Engineer: The target is an NADPH-dependent FMN reductase from Parachlamydiales: MNSKPLIILGSSRKDGHTAKAIDTITGTSPLPFVDLSSLNMTYFDYDFENRADDFIPLMEKVVEHNPLILATPVYWYTMSAVMKTFLDRWSDLLTFRKDLGKKLKGKDLYLITSFGTSMPKGFEEPFIQTADYMGMHFRGCFYFYSGKDPDLMKENERRVKEFKALLKKNGVLSS

The starting nanobody, numbered sequentially, is: EVQLVESGGGLVQAGGSLRLSCVASGIINSNAPMAWYRQPPGNERDWVATIKGGSTDYADSVKGRFTVSRDNAKNTLYLQMNSLEPEDTATYYCWDNLRIIWGQGTLVTVSS

Computed backbone of the complex, before any changes:
Amino acid sequence: MNSKPLIILGSSRKDGHTAKAIDTITGTSPLPFVDLSSLNMTYFDYDFENRADDFIPLMEKVVEHNPLILATPVYWYTMSAVMKTFLDRWSDLLTFRKDLGKKLKGKDLYLITSFGTSMPKGFEEPFIQTADYMGMHFRGCFYFYSGKDPDLMKENERRVKEFKALLKKNGVLSS
Amino acid sequence: EVQLVESGGGLVQAGGSLRLSCVASGIINSNAPMAWYRQPPGNERDWVATIKGGSTDYADSVKGRFTVSRDNAKNTLYLQMNSLEPEDTATYYCWDNLRIIWGQGTLVTVSS
Repeated sequence: MNSKPLIILGSSRKDGHTAKAIDTITGTSPLPFVDLSSLNMTYFDYDFENRADDFIPLMEKVVEHNPLILATPVYWYTMSAVMKTFLDRWSDLLTFRKDLGKKLKGKDLYLITSFGTSMPKGFEEPFIQTADYMGMHFRGCFYFYSGKDPDLMKENERRVKEFKALLKKNGVLSS
Repeated sequence: EVQLVESGGGLVQAGGSLRLSCVASGIINSNAPMAWYRQPPGNERDWVATIKGGSTDYADSVKGRFTVSRDNAKNTLYLQMNSLEPEDTATYYCWDNLRIIWGQGTLVTVSS
């Protein structure tokens, strides 16, 4: 097994719906993860005055992992603000830390998300294009329904099975 | 490389108290967020408490009973657990969020 997965959680709640979505995939065998909401990480700065915050030390560890699994709730049809801030800061990896940006090339990227009403259209596209630009391979997204509609809740069982099968096929989870 | 070592687990009767320690073997950034998680037998690993700088936060199930604290001079994270209940039985893990490192865990068993 060459897999060293890392979950990158971009949610304001450590025990919220997105964390539950992760639990349905990992069960009793947790994967390494990082909680972006607990970091000192500010918006992208064209003058790089925030280069001493937590983003670069985090990325020095992140590049040691493959695949990367981004986990975010659906907020207003897209990723959370903290996840967006994290991705915006990838511009640092194209400027003063190109050495880290190069280490993302060839990595697999997965998504885990939670939604409370309807499936978001176009949700994956920013992640697909980001992966393509960085030389990564986007592999898929798990959509976890966190609302109260019992028919939609039943569909979670199928989605869990399908996503686990994808992860096992690609060597991310043990058979 | 930084390593985290938990200690202080054991068998305790319901209503009792324990203090867990997590000692880091390397330099710890005193502002870095650290956390306690626990994994009950046969269950998922659940968040317990987080400390970042001087701020603390707790899972609802442990609020008022557990206290997380940090001694930077000793590179040690503590979890004071009071009014223990059988459902607190778990392996408790220390977590360094920025370095992405778990400890190996310490078992707490609360008997009724």

How does it sit?

Analyst: Its CDR3 lays Leu98 and Ile100 against a target helix and neighboring strand. Framework Tyr37, Trp95 and Trp102 meet target Phe33, while CDR1 and CDR2 reach the target loop at Ser38. Every structure and binding effect here is a model's best guess, not a measurement.

Engineer: Take p.Ile100Lys, where the binder's isoleucine rests against target Leu6 and Lys61.

Analyst: The predicted effect is strongly negative. No reliable pose emerges, probably because a positive charge suits neither greasy Leu6 nor positive Lys61. The start remains the reference, the best design so far.

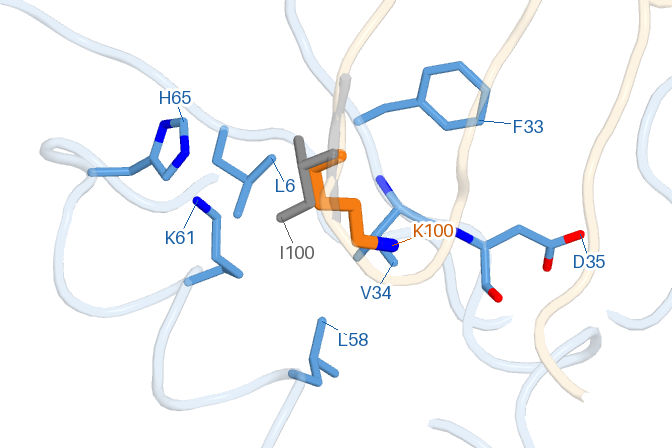
p.Ile100Lys overlaid on the reference pose near target Leu6 and Lys61, with the old side chain gray, the new orange and target residues blue. The close-ups each come from a single predicted structure, whose polar contacts are dashed; the discussion ignores those that don't recur across predictions.

Engineer: What about p.Leu98Ile with p.Ile100Val? Leu98 touches target Asp54, Pro57 and Leu58; Ile100 touches Leu6 and Lys61.

Analyst: The modelled interface deteriorates sharply, leaving the pose uncertain. Both residues remain hydrophobic, so shape and reach may matter, though their effects cannot be separated.

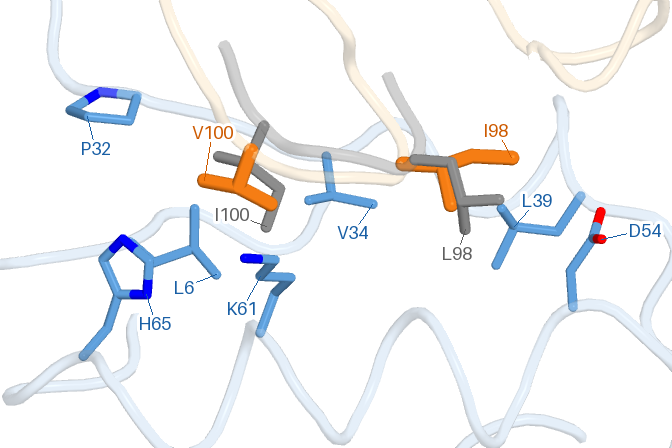
p.Leu98Ile and p.Ile100Val near target Leu6, Asp54 and Lys61.

Engineer: And p.Lys52His with p.Thr56Ile, in CDR2? Lys52 contacts target Ser38 and hydrogen-bonds to its backbone; Thr56 has no stable partner.

Analyst: This design is predicted to bind better and becomes the reference. His52 lies against Ser38 without that bond, and Ile56 stays free of the target, so the contacts leave the gain unexplained.

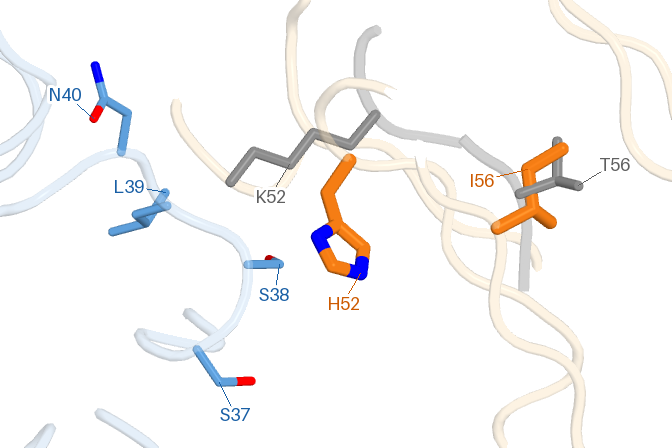
p.Lys52His and p.Thr56Ile, with target Ser38, Leu39 and Asn40.

Engineer: How does p.Leu98Ser fare, replacing the leucine against target Asp54, Pro57 and Leu58?

Analyst: It is predicted to be highly deleterious, with no dependable pose. Small, polar serine presumably cannot cover that partly hydrophobic helix face.

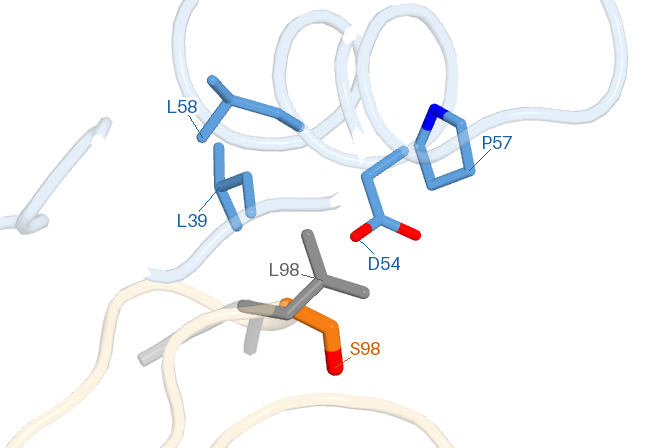
p.Leu98Ser near target Asp54, Pro57 and Leu58.

Engineer: In this reference, CDR2's Asp57 forms a salt bridge with target Lys14. What does p.Asp57His do?

Analyst: The design is predicted to bind much worse. His57 keeps no lasting target contact. Losing the charge pair may contribute, but so may the bulkier ring.

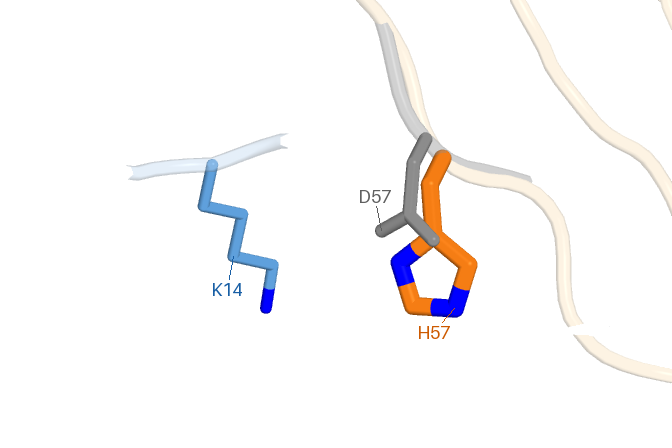
p.Asp57His with target Lys14.

Engineer: Suppose p.Asp57Asn and p.Leu98Pro come together, replacing the partners of target Lys14 and the Asp54–Leu58 helix face.

Analyst: The predicted effect is severely negative, and the binder cannot be placed reliably. Asparagine removes the charge and proline may distort CDR3; either could be responsible.

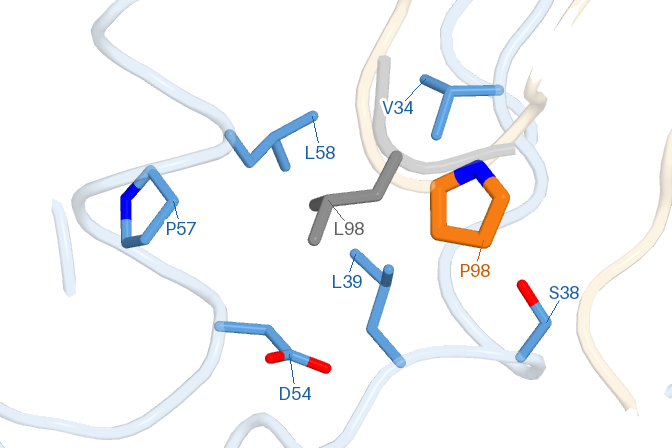
p.Leu98Pro near target Asp54, Pro57 and Leu58.

Engineer: CDR1's Pro33 sits against target Ser38. What about p.Pro33Ala?

Analyst: The modelled interface improves, making this the reference. Ala33 keeps the contact, and binder Asn97 gains a hydrogen bond to Ser38's backbone. A smaller, less constrained residue may let the loops settle.

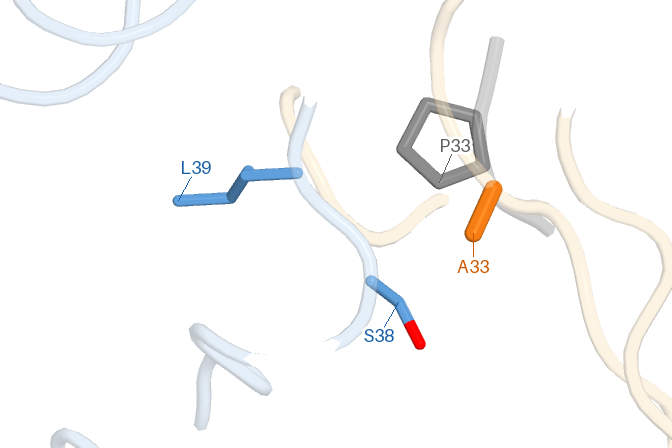
p.Pro33Ala beside target Ser38 and Leu39.

Engineer: Binder Asp57 now only grazes target Lys14. How does p.Asp57Thr do?

Analyst: It is predicted to be beneficial and is carried forward. Thr57 also just brushes Lys14, so contacts offer no explanation, but a negative charge appears dispensable here.

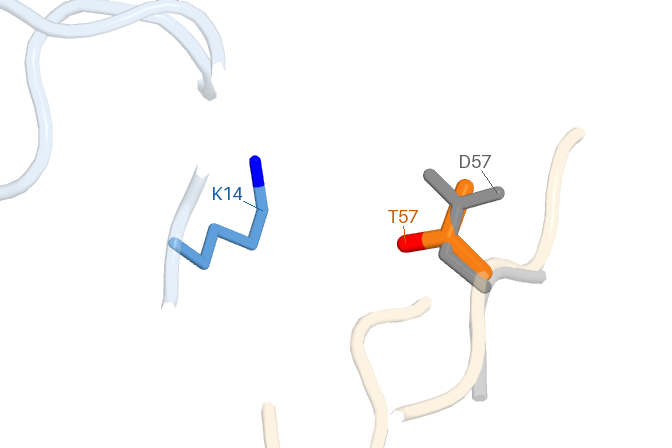
p.Asp57Thr with target Lys14.

Engineer: Consider p.His52Lys. The histidine now rests on target Ser38 and Leu39 and hydrogen-bonds to Asn40.

Analyst: The predicted effect is negative, so histidine stays. Lys52 contacts Ser38 and bonds to Asn40 and Leu39's backbone. Elsewhere, binder Trp47 trades target Asp15 for Arg13, Thr50 leaves target Lys14, Asn97 loses its Ser38 bond, and binder Lys63 approaches the like-charged Lys14. The compact ring may hold a more favorable orientation.

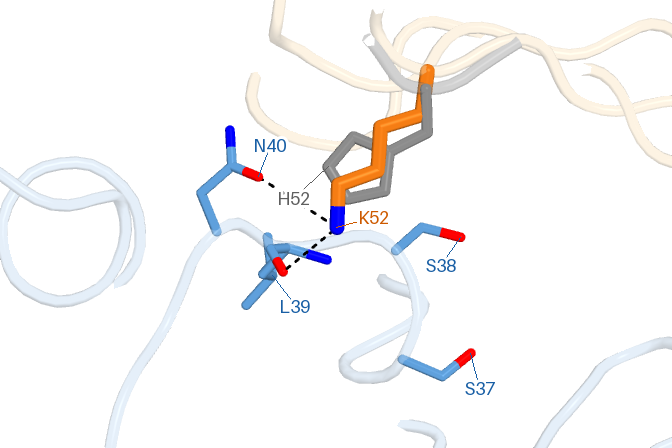
p.His52Lys beside target Ser38, Leu39 and Asn40.

Engineer: And p.Asn31Thr with p.Arg99Met? Binder Asn31 has a backbone hydrogen bond with target Asn40, while Arg99 skims target Lys61.

Analyst: The pair is predicted to be neutral, and the reference stands. Thr31 hardly reaches Asn40, but Met99 meets Lys61 and binder Ile100 adds Leu58 and Lys61. Gains and losses may cancel.

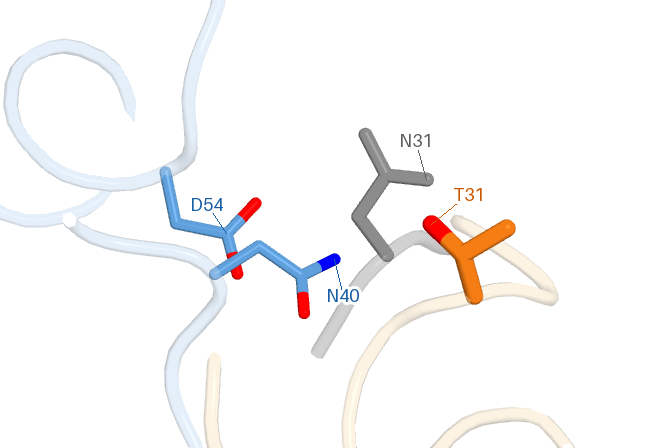
p.Asn31Thr near target Asn40 and Asp54.

Engineer: What about p.Leu98Ile alone, against target Asp54, Pro57 and Leu58?

Analyst: It is predicted to bind worse. Ile98 retains only Asp54, and binder Asn31 loses its Asn40 bond, although Ile100 picks up Lys61. Branching nearer the backbone probably keeps isoleucine from spreading across the helix.

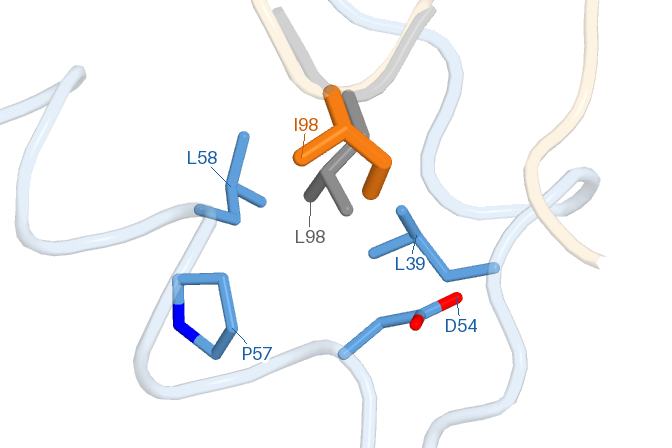
p.Leu98Ile near target Asp54, Pro57 and Leu58.

Engineer: Binder Ile100 currently nestles against target Leu6 and Val34. What happens with p.Ile100Phe?

Analyst: The modelled interface deteriorates greatly, with no convincing pose. The rigid ring is probably too large for this hydrophobic spot.

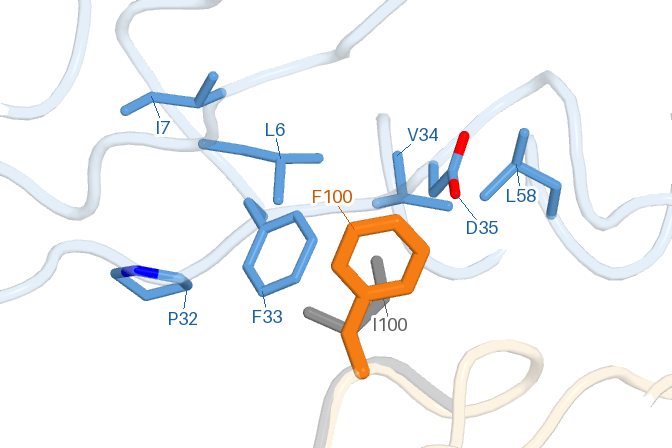
p.Ile100Phe overlaid on the reference pose near target Leu6 and Val34.

Engineer: Take p.Thr50Trp, where CDR2's threonine touches target Lys14.

Analyst: That is predicted to be strongly deleterious. Trp50 reaches Lys14, Phe33, Asp35 and Ser38, and binder Leu98 gains Leu39. However, binder Asn31, Ala33 and His52 lose Asn40, Ser38 and Leu39, respectively. The indole may wedge them off that target loop.

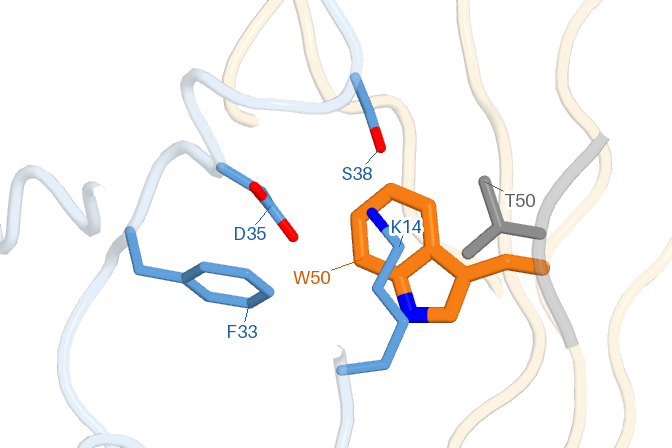
p.Thr50Trp among target Lys14, Phe33, Asp35 and Ser38.

Engineer: How about p.Ala33Gln, replacing the alanine against target Ser38?

Analyst: Predicted binding is far worse, and no trustworthy pose remains. Glutamine likely needs more room than this position offers.

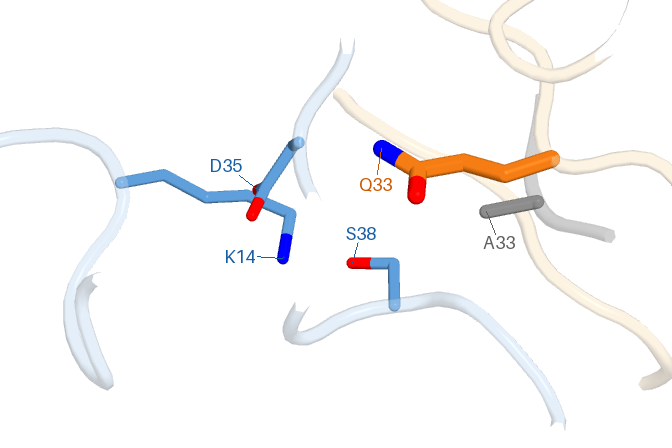
p.Ala33Gln near target Lys14, Asp35 and Ser38.

Engineer: And p.Ala32Ser with p.Arg99Gly? Binder Ala32 lightly touches target Asn40, as Arg99 does Lys61.

Analyst: The predicted effect is positive, and both enter the reference. Neither new residue holds a target contact. Binder Trp95 gains a hydrogen bond to Phe33's backbone, and Ile100 adds Pro32 and Lys61, while the binder–target pairs Asn31–Asn40, Tyr37–Phe33 and Leu98–Pro57 loosen or part. Glycine might let CDR3 reseat, but neither substitution is isolated.

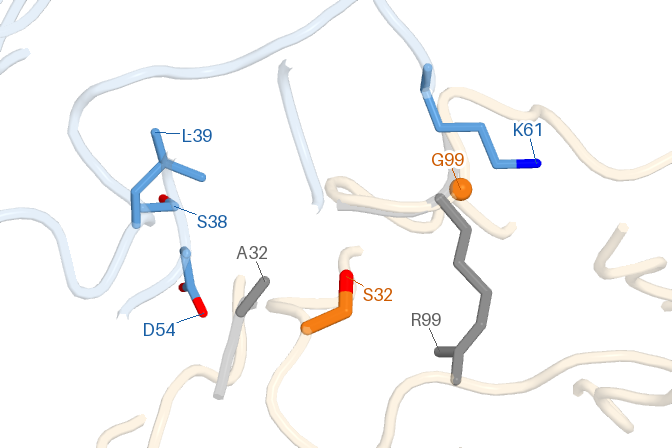
p.Ala32Ser and p.Arg99Gly, with target Ser38, Asp54 and Lys61.

Engineer: What about p.Asn31Phe with p.Thr50Asn? Binder Asn31 brushes target Asn40 and Asp54, and Thr50 rests on Lys14.

Analyst: The modelled interface deteriorates markedly, and the pose becomes uncertain. Phenylalanine may suit those polar neighbors poorly, or asparagine may miss threonine's fit.

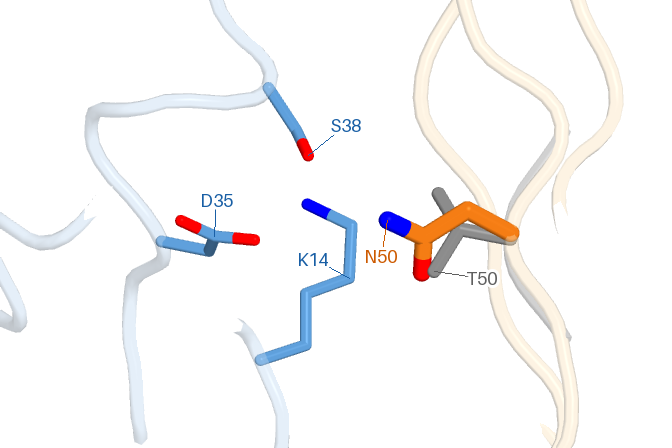
p.Thr50Asn overlaid on the reference pose near target Lys14, Asp35 and Ser38.

Engineer: Which design comes out best?

Analyst: The one carrying p.Ala32Ser, p.Pro33Ala, p.Lys52His, p.Thr56Ile, p.Asp57Thr and p.Arg99Gly. It has a confidently modelled interface and is predicted to bind far better than the start: EVQLVESGGGLVQAGGSLRLSCVASGIINSNSAMAWYRQPPGNERDWVATIHGGSITYADSVKGRFTVSRDNAKNTLYLQMNSLEPEDTATYYCWDNLGIIWGQGTLVTVSS

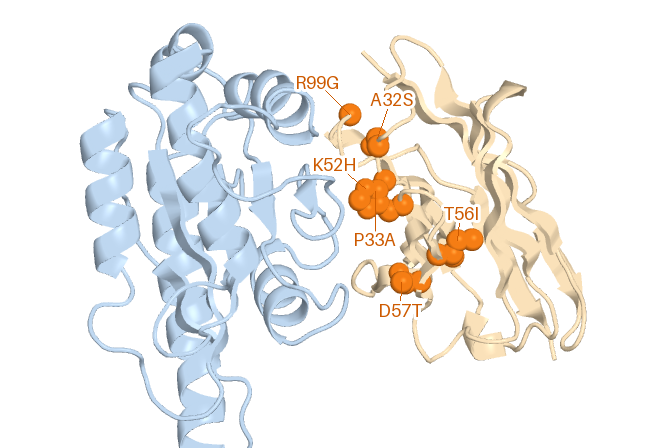
The final complex, with the target pale blue, the binder pale orange and side chains differing from the start as orange spheres.

Engineer: So what does this target want?

Analyst: The predictions favor precisely sized aliphatic residues in CDR3: Leu98 against target Asp54 and Leu58, and Ile100 among Leu6, Pro32, Val34, Lys61 and His65. Binder Trp95, Asn97 and Trp102, never varied here, hydrogen-bond to the target backbone between Leu31 and Ser38. Along the target's Ser38–Asn40 loop, the predictions prefer small Ala33 and compact, hydrogen-bonding His52, with modest threonines at binder positions 50 and 57 near target Lys14.

They disfavor charge or an aromatic ring at binder position 100, replacing Leu98 even with its isomer, and bulk at 33, 50 or 57. Extra contacts from a large side chain seem to help little when they displace its neighbors.